Designing a nanobody against a transposase helix-turn-helix protein

The target is the transposase putative helix-turn-helix domain-containing protein from Pseudomonadota.

Target sequence: MALVMRRVTLKLYPSATQATEMERVCDLHRALYNAALQERIDAWRLSKTSIGYAAQCKSVTQIRRDDTAYLGLNAQSLQVTLKRLDMAFSHFFRRVKAGETPGFPRYKGRDRFPGWGYM

Starting nanobody binder, numbered sequentially along the chain: EVQLVESGGGLVQPGRSLTLSCAASGFTVSTSSLGWYRQAPGKQRELVAAILFANPVYADSVKGRFTISRDNAKNSIYLQMNSLRPEDTALYYCAARRILNFDYAYWGQGTQVTVSS

Here is the predicted structure of the unmutated complex.
Amino acid sequence: MALVMRRVTLKLYPSATQATEMERVCDLHRALYNAALQERIDAWRLSKTSIGYAAQCKSVTQIRRDDTAYLGLNAQSLQVTLKRLDMAFSHFFRRVKAGETPGFPRYKGRDRFPGWGYM
Amino acid sequence: EVQLVESGGGLVQPGRSLTLSCAASGFTVSTSSLGWYRQAPGKQRELVAAILFANPVYADSVKGRFTISRDNAKNSIYLQMNSLRPEDTALYYCAARRILNFDYAYWGQGTQVTVSS
């Protein structure tokens, strides 16, 4: 018998306070995603340096220590957000190598960043 | 109010060392993208070294000789410049951009480094 993996999606009904907190957490994750994207772009543009997922994950401990908004967030969830960026770059480079029309990873507005996750 | 104040420049002989300091106020260096830039007369401003997120990057011309560092307790960044060469002569600027706010770059006034015999 083969093991089957499934995605289950459930609708949430948060209170007004819970919704505000979820928006705050989502905004922090989006800011992290965009800052990490900017770091990769700037490192390459300014000095031809390639910064990857492992290096960016080392920064999470420091950011949480130095920014109380991020201290209250789960460290593993922040690493998942950084992994999403890394996957966006991996998909971009794969398409370039395959000769396909690639989409360069883009900064995320609120309408383009649906949430965060855990491992 | 955001302020960046550079210090530590001066006249030195080739092969010597200098340490530049950049004291920040009005924001926290640990949550900022910070860097050192330089501009020689008649040339464009160029990156020397930066701590972008928490990862240092260096211009090829200074790799192995210069080291950028951050001291969160003093809210400062530093540039350790070893084995200085005449081509390192320039006005050195500290610059910052907040990680959580992309709208502004802040610049210091600069500190002069002159390397000559």

Every structure and outcome here is a computed prediction, with no experimental confirmation.

1. I only have budget for designs that improve binding. Does the nanobody with I99->L, L100->R and F102->W qualify? It does; predicted binding goes up. In CDR3, I99 only grazes target A35, whereas L99 rests against target A31 and Y70. Position 100 trades target Y70 for target L28 and a salt bridge to target D67, a natural partner for arginine. W102 keeps target N34 and exchanges target Q38 for Y107. The mutations share the credit, and all three enter the incumbent, the best design so far.

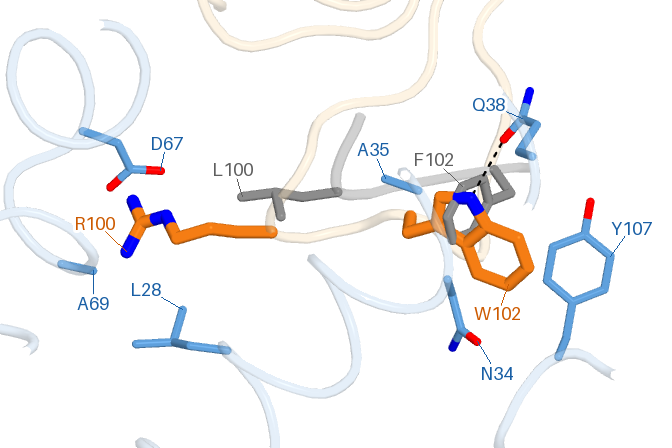
L100->R and F102->W near target L28, N34, D67 and Y107, with old side chains gray, new ones orange and target residues blue. Only one of the repeated predictions is pictured each time, with dashes for its possible hydrogen bonds; only those that persist from model to model count as bonds in the text.

2. Is there any binding benefit from A105->F? None; it is a predicted liability. Neither alanine nor phenylalanine at this CDR3 position holds a steady contact with the target, so the contacts do not explain the loss. A105 stays.

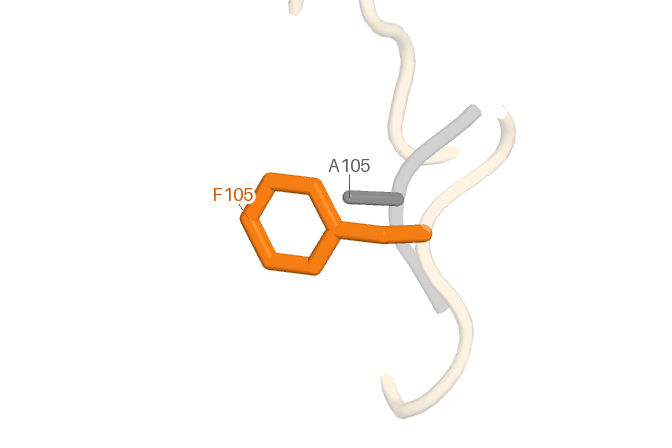
A105->F, with no target residue close enough to draw.

3. In which direction do S30->H and L52->K shift affinity? Downward; predicted affinity drops. In CDR1, H30 lies against target D66 as serine does. In CDR2, K52 keeps leucine's contact with target E39 but loses target A35, and binder N55 stops packing against target E39. Lysine forms no salt bridge to offset the lost packing, which may explain the drop. The incumbent stands.

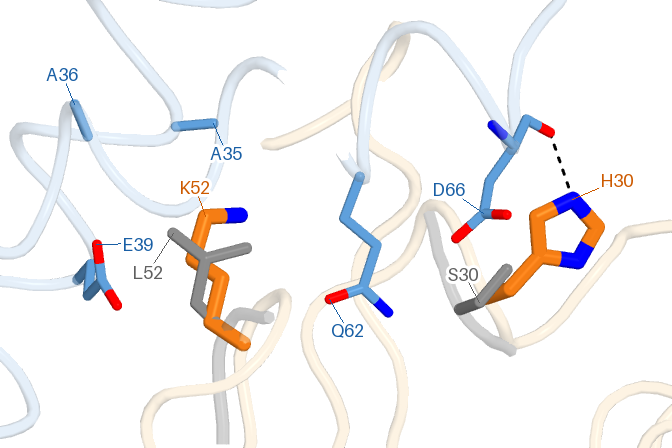
L52->K and S30->H near target A35, E39, Q62 and D66.

4. Do N55->V, V57->P and L99->Y affect how the nanobody binds? They seem to: modelled binding weakens, and the incumbent stays. No reliable pose emerges, so only the old contacts offer clues. In CDR2, valine cannot replace N55's hydrogen bond to target E39, and proline may distort the backbone where V57 meets target D42, A43 and L46. Tyrosine may crowd L99's place beside target A31 and Y70.

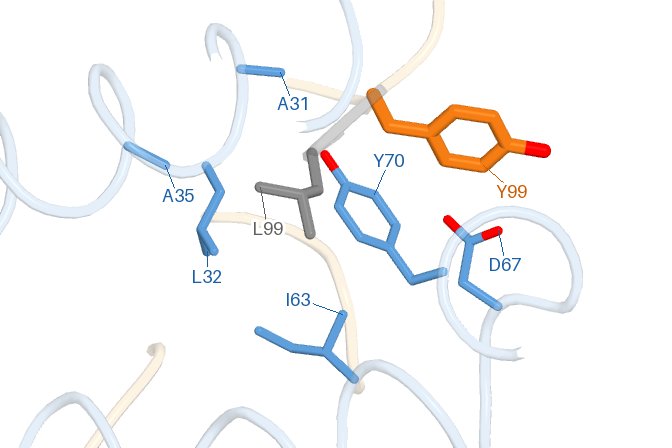
L99->Y laid onto the earlier design's pose, near target A31, I63 and Y70.

5. Do T31->K and N55->F earn a place in the budget? They don't; predicted binding goes down, and the model cannot place the nanobody with confidence. Lysine looks suited to target D66 and D67, which T31 touches in CDR1, but phenylalanine cannot make N55's hydrogen bond to target E39. Either mutation could be responsible, and neither is kept.

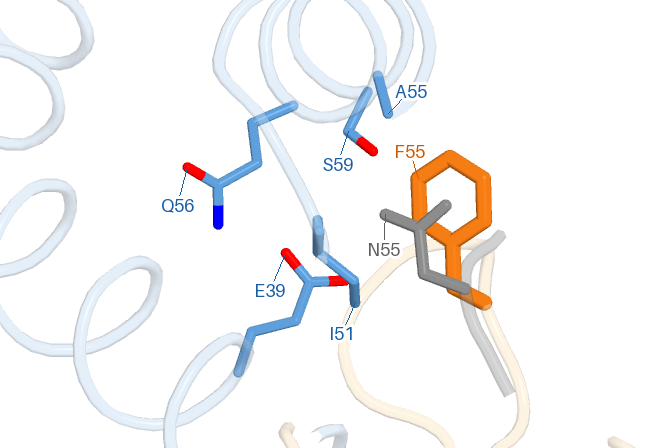
N55->F near target E39, I51, A55 and S59.

6. Any binding benefit from S33->D and P56->T? Yes, a predicted benefit, and both join the incumbent. CDR1 position 33 goes from brushing target Q38 to brushing target A35, while CDR2 position 56 has no steady contact either way. The effect may be indirect: binder A54 now meets target K58 and S59, and framework R70 hydrogen-bonds to target Q62.

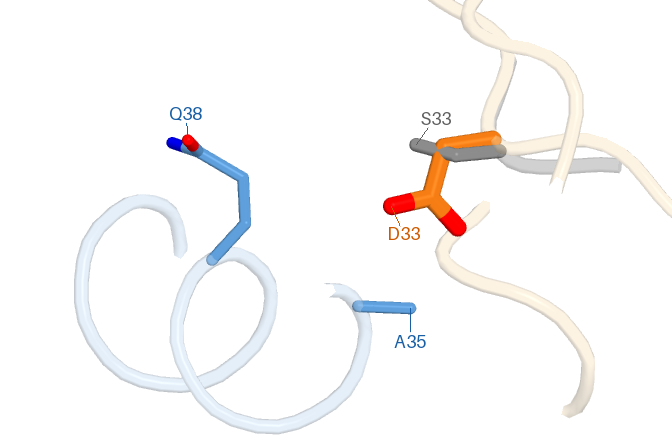
S33->D near target A35 and Q38.

7. Which way do T31->R, L52->E and R100->V move affinity? Sharply downward in the prediction, so all are discarded. The new pose is uncertain. Valine cannot form R100's salt bridge to target D67, glutamate would put a like charge where L52 touches target E39, and arginine adds bulk beside target D66. Any of these could contribute.

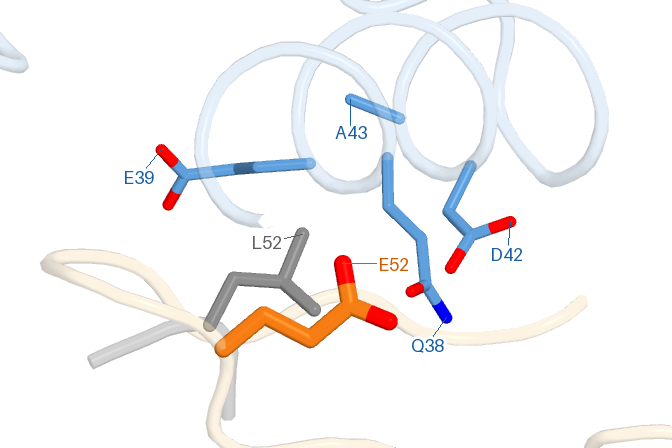
L52->E near target Q38, E39, D42 and A43.

8. Can you tell whether T31->N and A54->G affect binding? They seem to: predicted binding weakens greatly, and the incumbent holds. N31 still touches target D66, but G54 loses alanine's packing against target K58 and S59 and its backbone hydrogen bond to the latter. Binder S30, N55 and R70 also lose hydrogen bonds. Glycine may loosen CDR2, though its effect is not isolated.

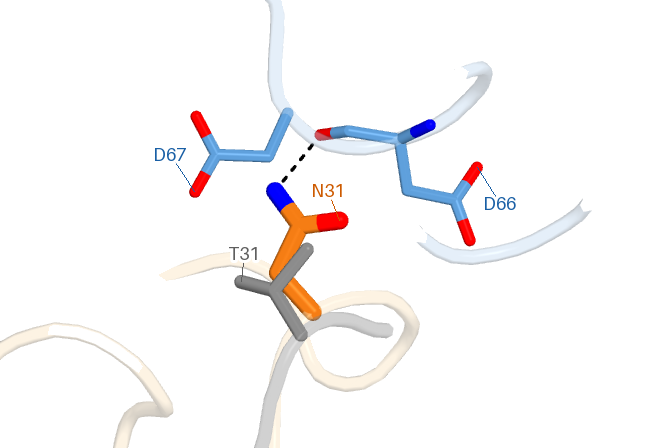
T31->N near target D66 and D67.

9. With budget only for better binders, does W102->F qualify? It doesn't; predicted binding goes down, so W102 stays. Both rings touch target N34, A35 and Q38, but binder S30 and N55 lose hydrogen bonds to target Q62 and S59, respectively. The larger ring may seat the whole nanobody better against the helices.

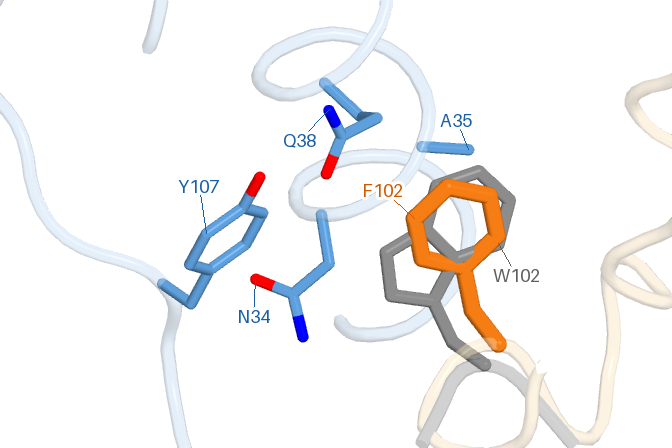
W102->F near target N34, A35, Q38 and Y107.

10. Does L52->Y bring any binding benefit? Yes, a predicted one, and Y52 enters the incumbent. Leucine touches only target E39. Tyrosine spreads across target Q38, E39 and D42, hydrogen-bonds to that aspartate and adds a backbone hydrogen bond with target S59. A broad ring with a hydroxyl donor plausibly suits this acidic helix face. Elsewhere, binder D103 gains a salt bridge to target R30.

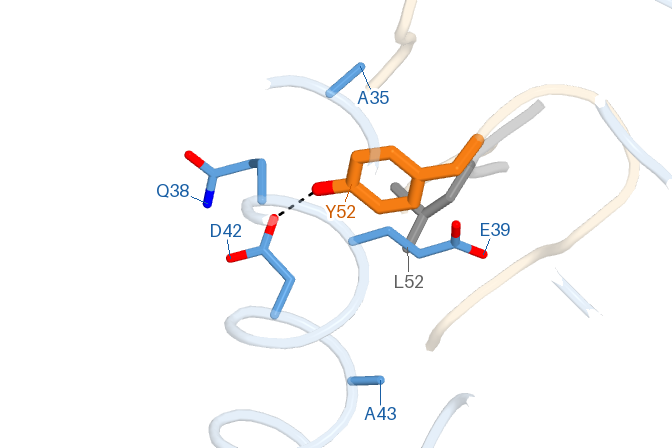
L52->Y near target Q38, E39 and D42.

11. Where do Y52->F, F53->Q and W102->F send affinity? Downward; it is expected to fall steeply. Lacking the hydroxyl, F52 loses the hydrogen bond to target D42. In CDR2, Q53 keeps phenylalanine's contacts with target S59 and I63, while F102 gives up target A31, A35 and Q38. W102->F is already unfavorable alone, but the others may add to the loss. None is kept.

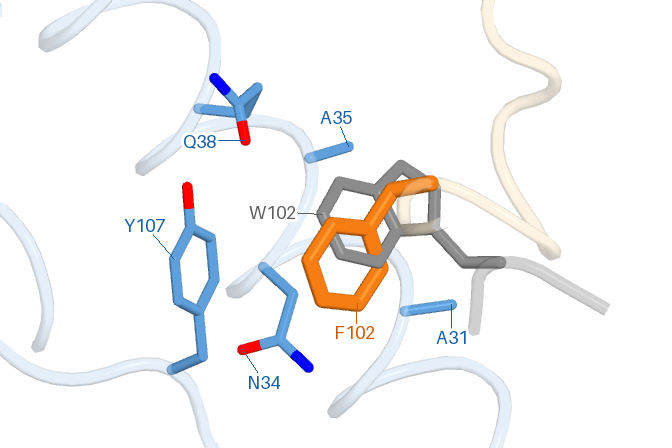
W102->F near target A31, N34, A35, Q38 and Y107.

12. Do T31->Y and R100->L change how the nanobody binds? They seem to: computed binding is far weaker, with no dependable pose. Leucine cannot replace R100's charge pairing with target D67, and tyrosine may be too large for T31's place against target D66 and D67. The incumbent remains.

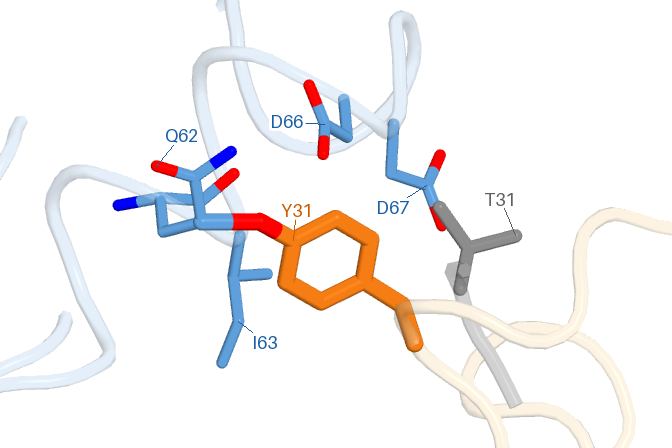
T31->Y near target Q62, I63, D66 and D67.

13. Is a design with F53->R and R100->K worth the budget? It isn't; predicted binding is about flat, so neither is adopted. R53 retains target S59 and I63, adds target A35 and forms a salt bridge with target E39. K100, though still positive, loses the bridge to target D67. The gain and loss may cancel.

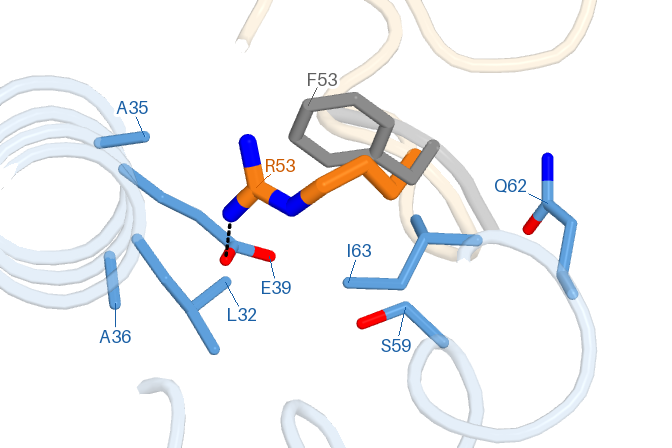
F53->R near target A35, E39, S59 and I63.

14. Any benefit from T31->Y, Y58->F and D103->Q? None; together they are a large predicted liability and are dropped. Y31 keeps target D67 but loses target D66, and neutral Q103 in CDR3 forfeits the salt bridge to target R30. CDR2 position 58 only skims target L46 and S47 with either ring, making the other two mutations likelier causes.

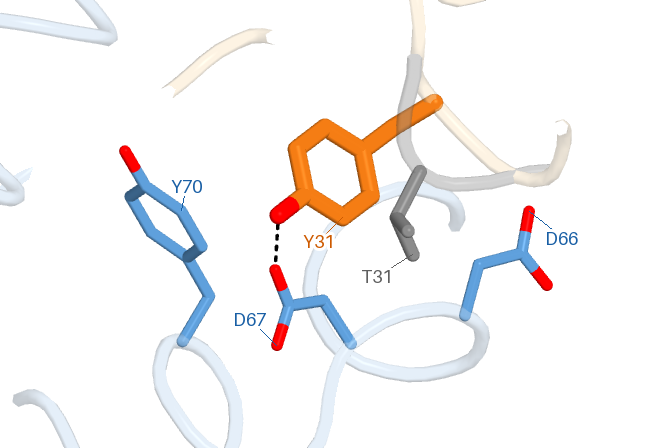
T31->Y near target D66, D67 and Y70.

15. In which direction do D33->S and A105->I shift affinity? Neither; predicted affinity is about unchanged, and the incumbent stays. Position 33 gives up a faint contact with target A35, and position 105 still has no steady partner. Binder D103 loses its salt bridge, perhaps offset by new packing from binder F53 and R100.

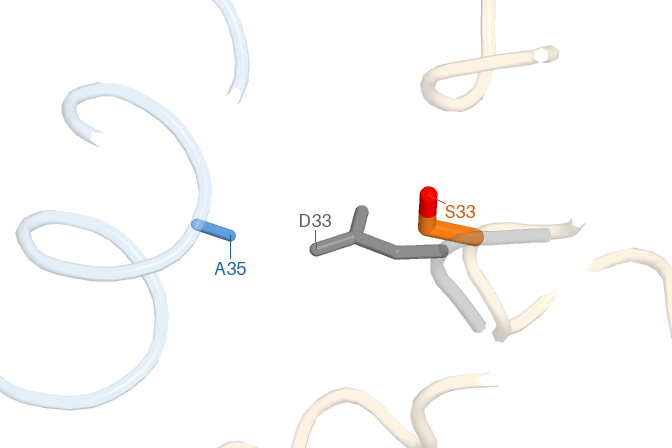
D33->S near target A35.

16. Do D33->V and R98->S affect binding? They seem to: modelled binding improves, and both join the incumbent. V33 only grazes target A35 and Q38, and CDR3 position 98 has no steady contact before or after. However, binder Y52 gains a hydrogen bond to target Q38 and binder F53 reaches target A35, suggesting that the mutations help settle CDR2.

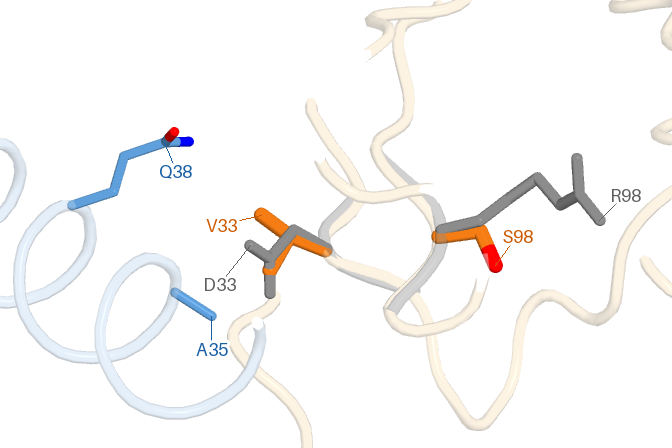
D33->V and R98->S, with target A35 and Q38.

17. Do T31->I, Y52->E and R100->S qualify for the budget? They don't; predicted binding falls sharply, and the incumbent holds. I31 preserves the contacts with target D66 and D67. E52 replaces tyrosine's hydrogen bond to target D42 with a close like charge, and S100 loses the salt bridge to target D67. Both changes probably suit this acidic surface poorly.

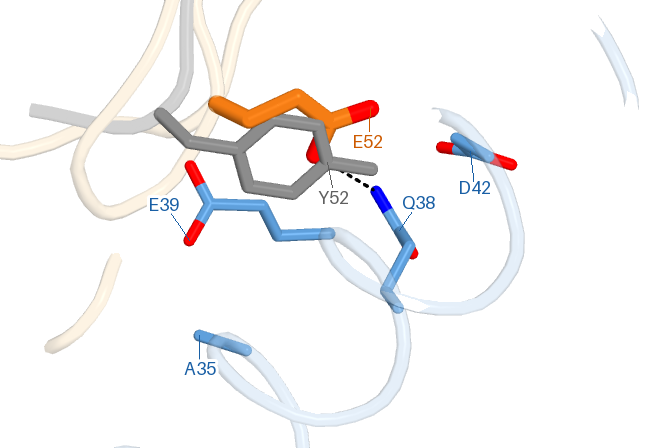
Y52->E near target Q38, E39 and D42.

18. Any binding benefit from S30->D, Y52->H and L99->Y? None; the set is a severe predicted liability and is discarded. D30 has only slight contact with target D66, where serine packs, perhaps through charge repulsion. H52 still hydrogen-bonds to target D42 but no longer to target Q38 or S59. Y99 touches target A35 instead of leucine's three partners, target A31, I63 and Y70.

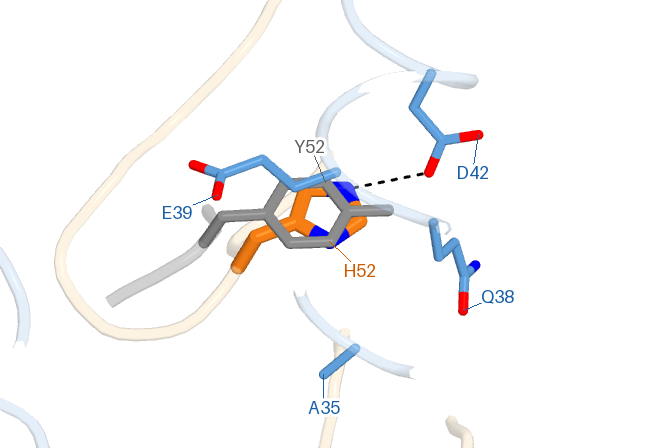
Y52->H near target Q38, E39 and D42.

The best overall is design 16, predicted to bind far better than the start and with a confidently modelled interface. It carries S33->V, L52->Y, P56->T, R98->S, I99->L, L100->R and F102->W.

Final sequence: EVQLVESGGGLVQPGRSLTLSCAASGFTVSTSVLGWYRQAPGKQRELVAAIYFANTVYADSVKGRFTISRDNAKNSIYLQMNSLRPEDTALYYCAARSLRNWDYAYWGQGTQVTVSS

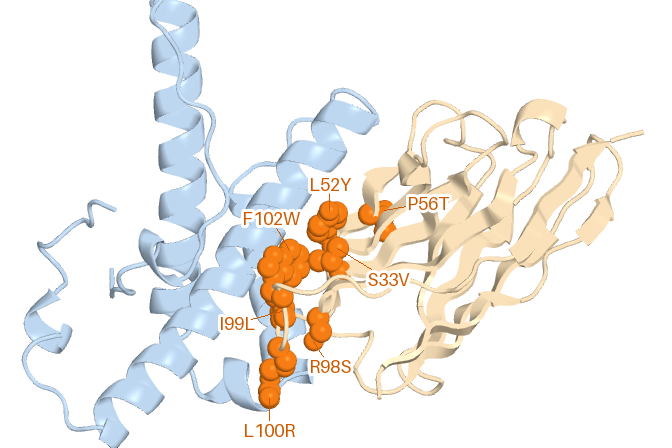
The final complex, with the target pale blue, the binder pale orange and side chains that differ from the start as orange spheres.

The predictions favor two large aromatics on the binder, each supported by a single mutation: Y52, hydrogen-bonding to target Q38 and D42, and W102, covering target A31, N34, A35 and Q38. Combined mutations suggest keeping leucine at 99 for the hydrophobic patch of target A31, I63 and Y70, arginine at 100 for target D67, and aspartate at 103 for target R30. They also favor compact residues: T31 against target D66 and D67, A54 against target S59, and N55 as a hydrogen-bond donor to target E39. Binder F53 packs on target A35, S59 and I63, though arginine may be tolerated there.

The predictions disfavor phenylalanine at binder positions 102 and 105. Less certainly, since these mutations never come alone, they disfavor a charge at 52, glycine at 54, a hydrophobic residue at 55, tyrosine at 99, an uncharged residue at 100 and every replacement tried for T31.